# Side-chain swaps in a nanobody against an Arcobacteraceae globin

The surface that this nanobody covered on its target, a globin from Arcobacteraceae, was built from several helices and the loops between them. It was rich in aromatic and other nonpolar side chains, with polar groups set among them that could form hydrogen bonds. All the structures and changes in binding described here were computed, and none was measured.

Target sequence: MDYKISKTTFGEKPHFELPKPLFYKELGEKGLVELFNKFYDLLVESDISNFFPQDEKELAKVKAHNVKFFIEACGGPKYYSEEVGHFDMMKAHEPFSITEKARTEWLGCMQEVLKDVKISEEAKKSFWEYLEKFSKHTVNVDTGIKLPEDIVKV

Starting nanobody sequence: QVQLQESGGGLVQPGGSLRLSCAASGFTFSDYNLYWVRQAPGEGREWVSVILRDGGKTYYADSVKGRFTIARDNVKNTLYLLMDSLKSDDTAVYYCAALKYPDIFVPGLLHWGQGTQVTVSS

Backbone model:
């Protein structure tokens, strides 16, 4: 179980593949929803808890919305695209400050919940490699170099 | 309940100006980042401008830089978009949207208004 988190070099845009279809086939839509419920339980108590609502009803809405993105990315129904339309993911993050520290904490929480999921190691590796590489695209603040004032710090 | 209502759209000639307003209620307006998003006929939604809750910093899509100005009035709970030098390509339904909790790797749950039509034609 080698869930490695490599440090983002600021500005890098590594190539990535979407998760292999076997991940969604083995885990299913219900399994993804359950995975993300456990994941958000960790996130709201993590060092990045300020990114997420503390109100239970508001958090439930955020969780339901966000899991649709990953269901679609994993080859499930296109719930997210149908809800939000032709929405560029990179442009969607452009107004937000996403640091390497925030990325690392987010990935660490996911790593913890993936450990206990009862699916093949090939499926877990495929999903992890996607997340680890894709998330580097969203890091838009160089914590070692001063940047113009950022859009959002949560 | 969160409510956002746009107004100020209409028909304008190329080179003209419009001011859009978005009235907000049902939430603490100053806690939210605010957006203008547009949708042209047969196209997906395109982000136009954002104004942050913290310090009111503003950002613009390249297609509107120098022509559009976003502003917020936290006393009146109103978001504005001042549009100058309008072009036919600016024809769209314009929506305001509000977001308090961005997710790191997903845009998060946005609250949307009903939209207001802007038509730029000669």

Residues are numbered sequentially along each chain, without an antibody numbering scheme. In the starting design, the nanobody's third binding loop, CDR3, supplied most of the interface through the stretch from Leu99 to Leu109, while its framework residue Trp47 rested against target Phe87. Each trial made one swap in the working design, meaning the best variant up to that point, and was compared with it.

## Trial 1: Leu52Arg

Predicted affinity increased with Leu52Arg, in CDR2. The leucine had only grazed target Pro95, whereas the arginine packed against it, probably because its longer chain could reach the ring. Binder Tyr59 also met Pro95, and binder Trp47 gained a hydrogen bond to the backbone of target Asp88. Arg52 was carried forward in the working design.

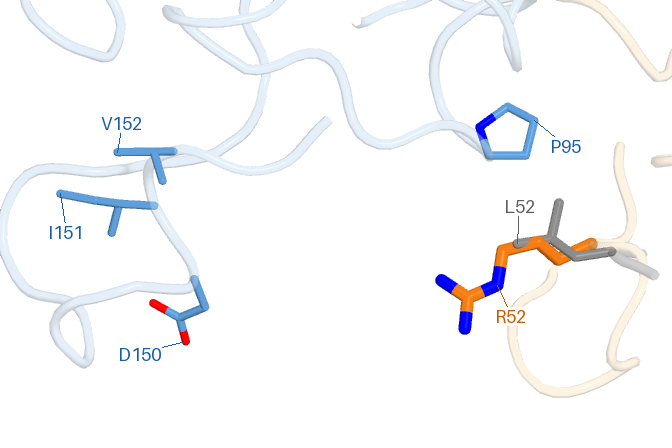
Leu52Arg is shown with the old side chain in gray, the new one in orange, and target Pro95, Asp150, Ile151 and Val152 in blue. Each close-up shows one of several predicted models, with close polar atoms joined by dashes; the discussion ignores those that don't recur across predictions.

## Trial 2: Asn33Tyr

The CDR1 swap Asn33Tyr was expected to give a weaker binder and was not kept. Asparagine had lain against both Pro95 and Phe96 of the target, but tyrosine retained only Phe96. Although binder Arg52 gained a hydrogen bond to the Pro95 backbone, the bulky ring seemed to fit this target loop less well than the small amide.

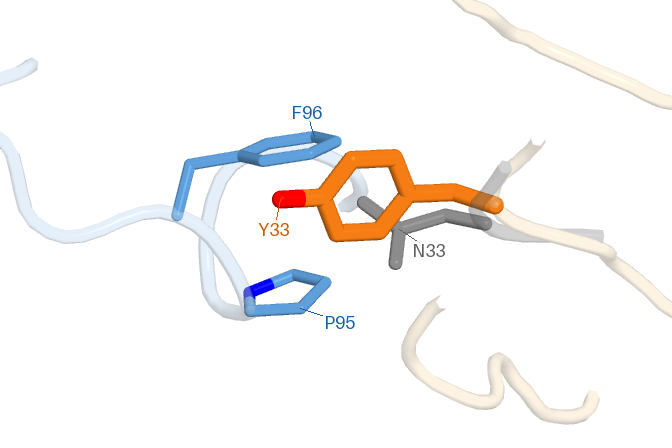
Asn33Tyr is shown beside target Pro95 and Phe96.

## Trial 3: Ile104Leu

Ile104Leu, in CDR3, left predicted affinity about the same. Both isomers packed against target Phe51, Ile98, Ala102 and Trp106, while the residue's backbone hydrogen bond moved from target His93 to Trp106. This nonpolar patch apparently accepted either branching pattern. The working design kept isoleucine.

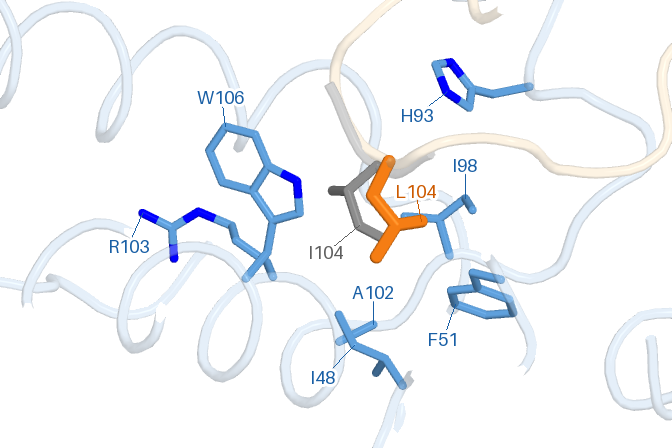
Ile104Leu is drawn among target Phe51, His93, Ile98, Ala102 and Trp106.

## Trial 4: Asp103Trp

With Asp103Trp, in CDR3, predicted affinity decreased sharply. In the working design, the aspartate formed hydrogen bonds to target Tyr40, Asn66 and Trp106, packed against Tyr40 and Phe52, and bonded to His93 through its backbone. Tryptophan instead lay against target Phe69, Met89, Ala92, His93 and Phe134, with a hydrogen bond to Tyr80.

The nanobody shifted on the target, and its Ile104 lost contact with target Phe51, Ile98 and Ala102. The indole's new contacts apparently could not repay the loss of a polar anchor and the displacement of its neighbor. Aspartate stayed.

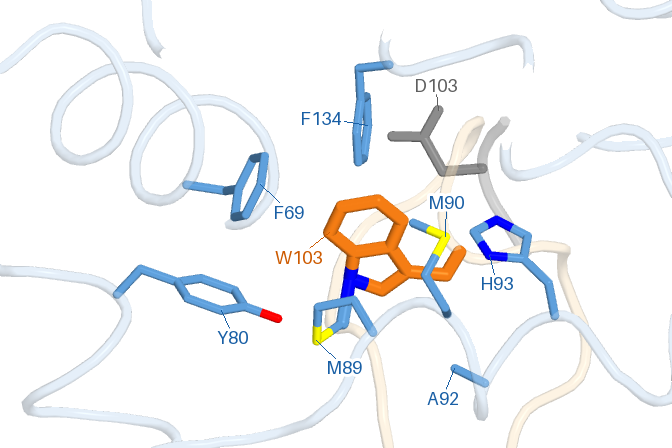
Asp103Trp is shown with the old binder overlaid on the new pose, near target Phe69, Tyr80, Met89, His93 and Phe134.

## Trial 5: Tyr101Met

The variant carrying Tyr101Met, in CDR3, was expected to be a far weaker binder and was set aside. Tyrosine had rested on target Phe51, Phe52 and Pro53, a run of rings well suited to an aromatic partner. With methionine, the nanobody could not be placed reliably, so its new contacts were unknown. A flexible chain may have been a poor substitute for a flat ring.

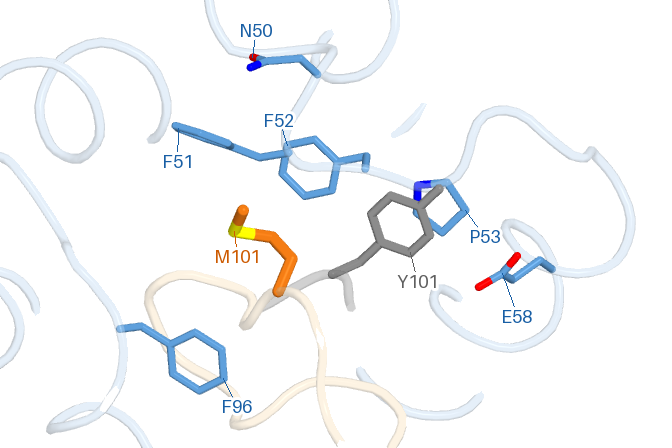
Tyr101Met is drawn with target Phe51, Phe52, Pro53 and Phe96.

## Trial 6: Asp103Phe

A large decrease in predicted affinity followed Asp103Phe, which was dropped. No dependable model of the complex emerged. Phenylalanine is much bulkier than aspartate and lacks its hydrogen-bonding oxygens, so a mismatch with the polar groups of target Tyr40, Asn66 and Trp106 was a plausible cause.

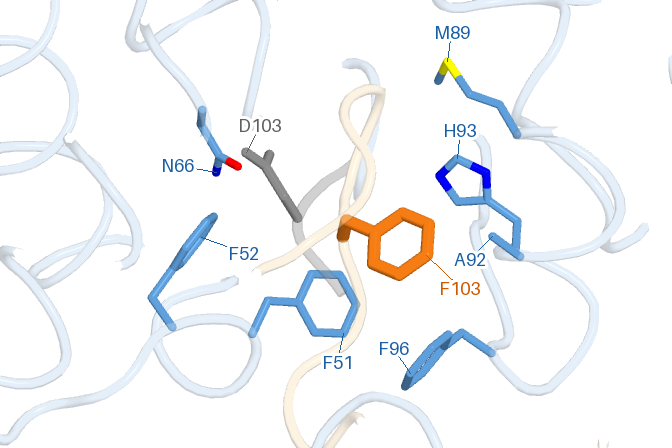
Asp103Phe appears with target Phe51, Phe52, Asn66 and His93.

## Trial 7: Pro102Val

Predicted affinity was essentially unchanged by Pro102Val, in CDR3. Proline had touched target Phe51 and Phe96, and valine touched His93 and Phe96. Nearby, binder Asp103 lost its hydrogen bond to target Asn66, while the backbone of binder Ile104 gained one to target Thr138. These exchanges may have roughly cancelled, and proline remained in the working design.

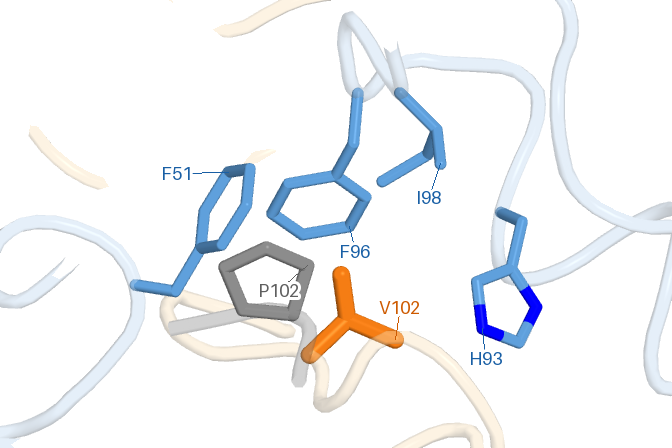
Pro102Val is shown among target Phe51, His93, Phe96 and Ile98.

## Trial 8: Tyr59Phe

With Tyr59Phe, in CDR2, the nanobody was expected to bind about as well as before. Removing the hydroxyl removed a hydrogen bond to the backbone of target Glu94, but the ring still lay against Glu94 and Pro95. That bond therefore seemed to add little, as often happens when water can satisfy the same groups. The swap was not adopted.

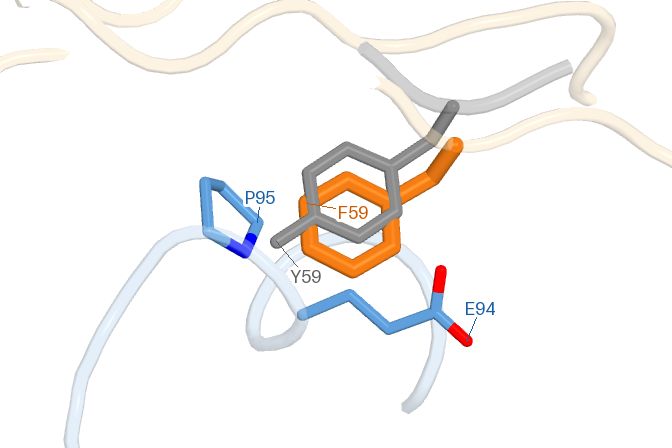
Tyr59Phe is drawn next to target Glu94 and Pro95.

## Trial 9: Asp103Ile

Asp103Ile greatly decreased predicted affinity and was discarded. In place of the aspartate's hydrogen bonds and packing, isoleucine made only glancing contact with target Tyr40, Val62, Asn66 and His93. Because isoleucine is much smaller than tryptophan, bulk alone was unlikely to explain the losses at this position. The missing carboxylate was the common factor.

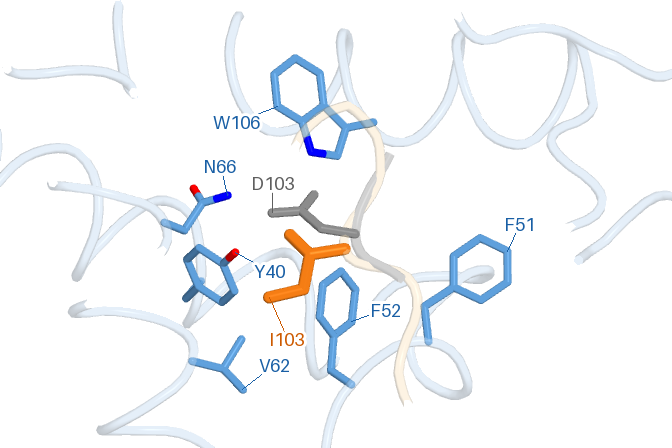
Asp103Ile is shown with target Tyr40, Phe52, Val62, Asn66 and Trp106.

## Trial 10: Asp103Pro

The Asp103Pro variant was expected to be a weaker binder, so aspartate was retained. Proline kept the backbone hydrogen bond to target His93 and packed against Ala92, His93 and Phe96, but gave up the bonds to Tyr40, Asn66 and Trp106. Its compact ring and the preserved backbone bond may explain why it cost less than tryptophan, phenylalanine or isoleucine.

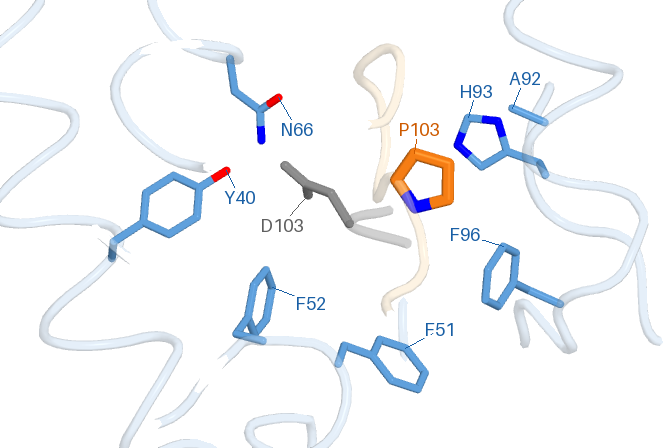
Asp103Pro appears among target Tyr40, Asn66, Ala92, His93 and Phe96.

## Trial 11: His111Asp

Predicted affinity decreased with His111Asp, at the end of CDR3, and histidine was kept. Neither side chain made lasting contact with the target, so direct contacts did not explain the result. Elsewhere, binder Asp103 lost its packing against target Tyr40, and binder Trp47 lost its bond to target Asp88. The new charge may have affected the loop indirectly.

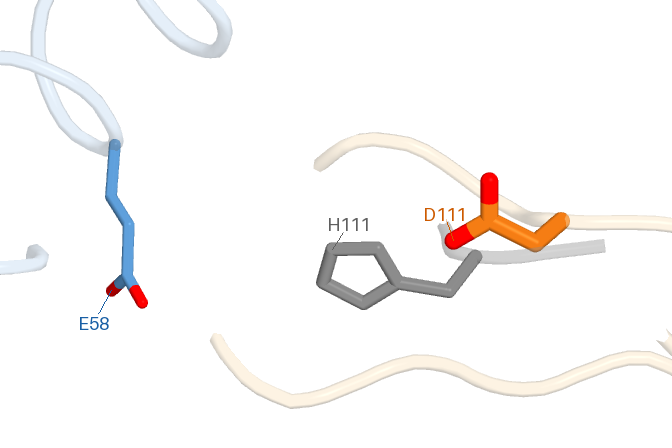
His111Asp is drawn with target Glu58.

## Trial 12: Lys100Ile

Lys100Ile, in CDR3, lowered predicted affinity and was not carried forward. Lysine had merely brushed target Phe96, whereas isoleucine packed against target Pro53 and Val62. The bond from binder Trp47 to target Asp88 disappeared, but it had also disappeared without penalty in Ile104Leu and Pro102Val. The contacts thus gave no clear explanation, although the lysine's charge or flexibility may have mattered.

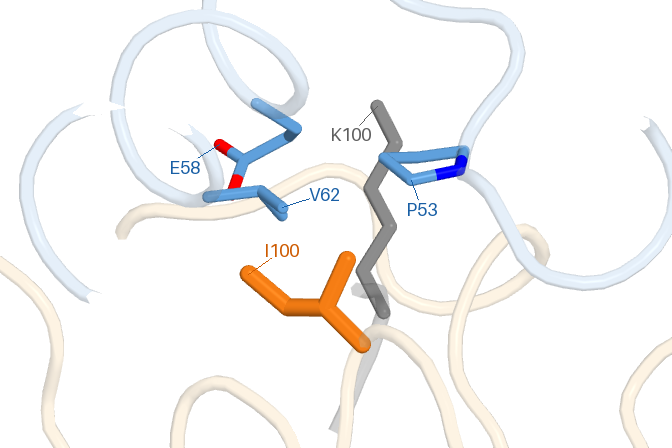
Lys100Ile is shown with the old binder overlaid on the new pose, beside target Pro53, Glu58 and Val62.

## Trial 13: Tyr101Asp

The swap Tyr101Asp was expected to make a much weaker binder, and tyrosine stayed. The modelled complex was too uncertain for its contacts to be read. A short, charged side chain would presumably cover little of target Phe51, Phe52 and Pro53, and would be costly to remove from water beside such nonpolar residues.

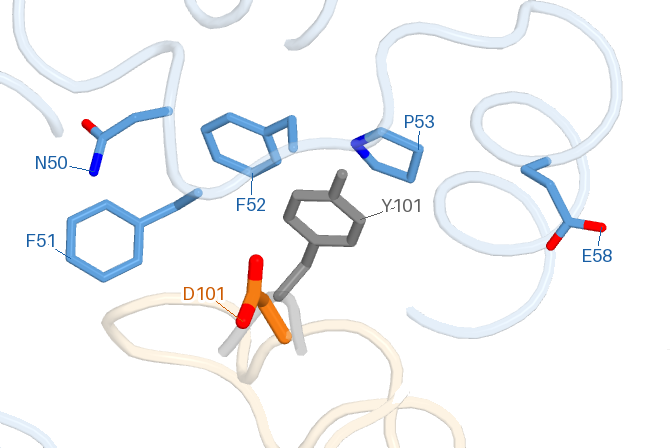
Tyr101Asp appears with target Asn50, Phe51, Phe52, Pro53 and Glu58.

## Trial 14: Tyr101Val

Predicted affinity fell steeply with Tyr101Val, which was also left out. Once again, no trustworthy binding arrangement was found. Valine is nonpolar, but it lacks the reach and flat face of tyrosine. Together with methionine and aspartate, it suggested that target Phe51, Phe52 and Pro53 called for a broad ring, and that hydrophobicity alone was insufficient.

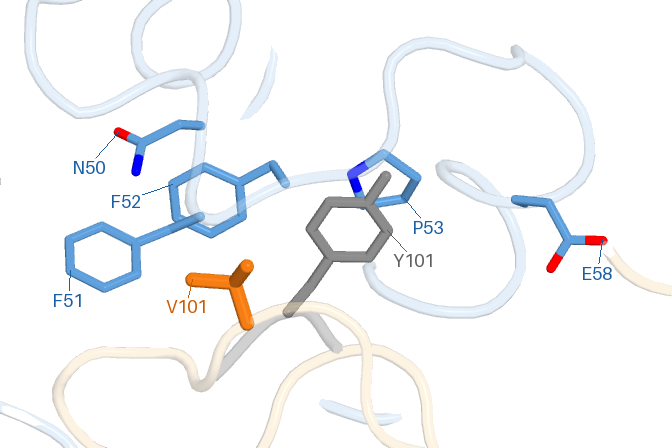
Tyr101Val is shown near target Asn50, Phe51, Phe52, Pro53 and Glu58.

## Trial 15: Phe105Val

With Phe105Val, in CDR3, predicted affinity increased greatly. Phenylalanine had contacted target Phe69, Phe70, Trp106, Tyr130, Leu131, Phe134 and Ser135, and of these valine kept Trp106, Phe134 and Ser135. Binder Asp103 lost its backbone bond to target His93. Meanwhile, binder Tyr35 gained packing against target Ala92, and framework residues Val37 and Arg45 met target Phe87.

One interpretation is that the large ring had crowded its site between the helices, and valine let the nanobody settle more comfortably. A side chain that touches more residues does not necessarily fit better. Val105 joined Arg52 in the working design.

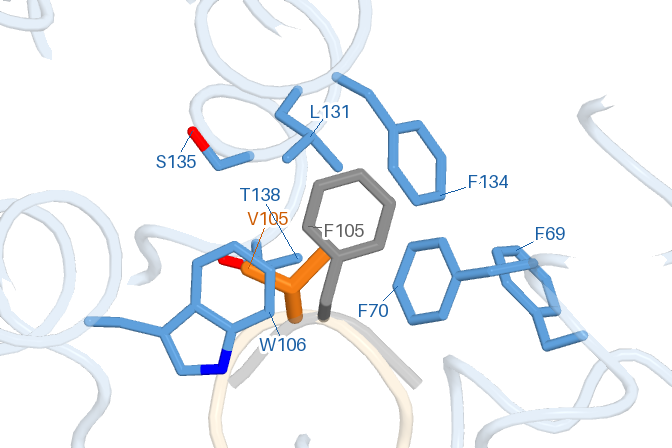
Phe105Val is drawn among target Phe69, Phe70, Trp106, Leu131, Phe134 and Ser135.

## Trial 16: Val106Pro

Adding Val106Pro, in CDR3, was expected to give a stronger binder. Proline preserved the valine's contacts with target Asn66, Phe69 and Phe70 and added Tyr80. Binder Asp103 regained its backbone bond to target His93, and binder Pro102 reached target Ile98, while binder Ile104 exchanged target Ile48 and Ile98 for Thr138. Proline restricts the backbone, so it may have steadied a suitable loop shape while offering a nonpolar ring to its aromatic neighbors. The swap was kept.

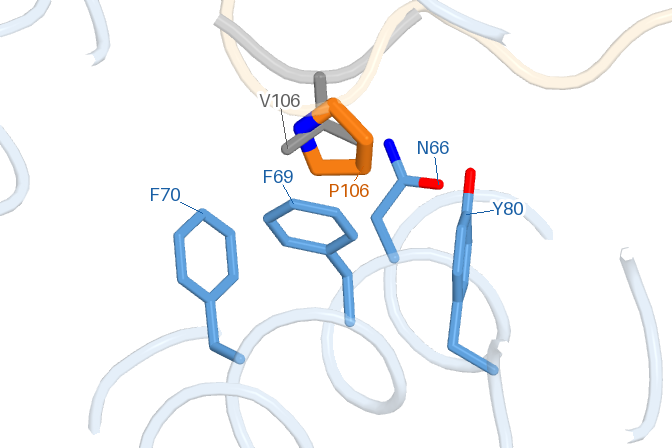
Val106Pro is shown with target Asn66, Phe69, Phe70 and Tyr80.

## The resulting design: Leu52Arg/Phe105Val/Val106Pro

The best design overall carried Leu52Arg/Phe105Val/Val106Pro. It was expected to be a far stronger binder than the starting nanobody, and its interface was modelled with confidence.

Final nanobody sequence: QVQLQESGGGLVQPGGSLRLSCAASGFTFSDYNLYWVRQAPGEGREWVSVIRRDGGKTYYADSVKGRFTIARDNVKNTLYLLMDSLKSDDTAVYYCAALKYPDIVPPGLLHWGQGTQVTVSS

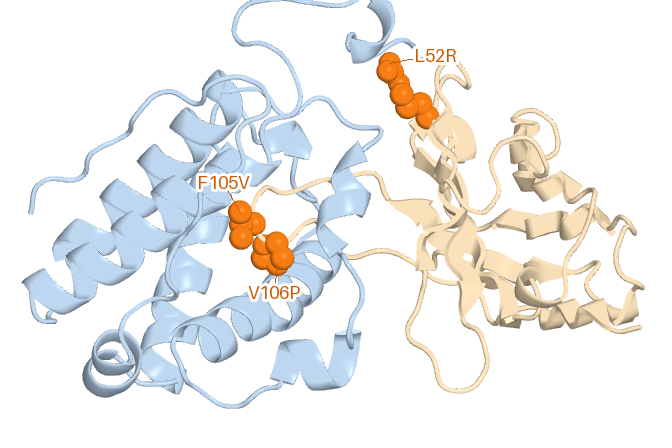
The whole final complex is shown with the target in pale blue, the binder in pale orange, and the side chains that differ from the start as orange spheres.

## What this target wants from a binder

The predictions favored an interface carried by binder positions 101 to 107. Position 101 did best with tyrosine, whose ring lay on target Phe51, Phe52 and Pro53. Position 103 did best with aspartate, hydrogen-bonded to target Tyr40 and Asn66. Around these anchors, modestly sized nonpolar residues were favored: proline or valine at 102, isoleucine or leucine at 104, valine at 105 and proline at 106.

Outside CDR3, the predictions favored binder Arg52 and Asn33 against target Pro95, with either tyrosine or phenylalanine at 59. The framework added packing around target Phe87, although those binder positions were never varied.

The predictions argued most strongly against removing the ring at binder position 101, putting a large nonpolar side chain at 103, or leaving phenylalanine at 105. They also disfavored tyrosine at 33, isoleucine at 100, proline at 103 and aspartate at 111.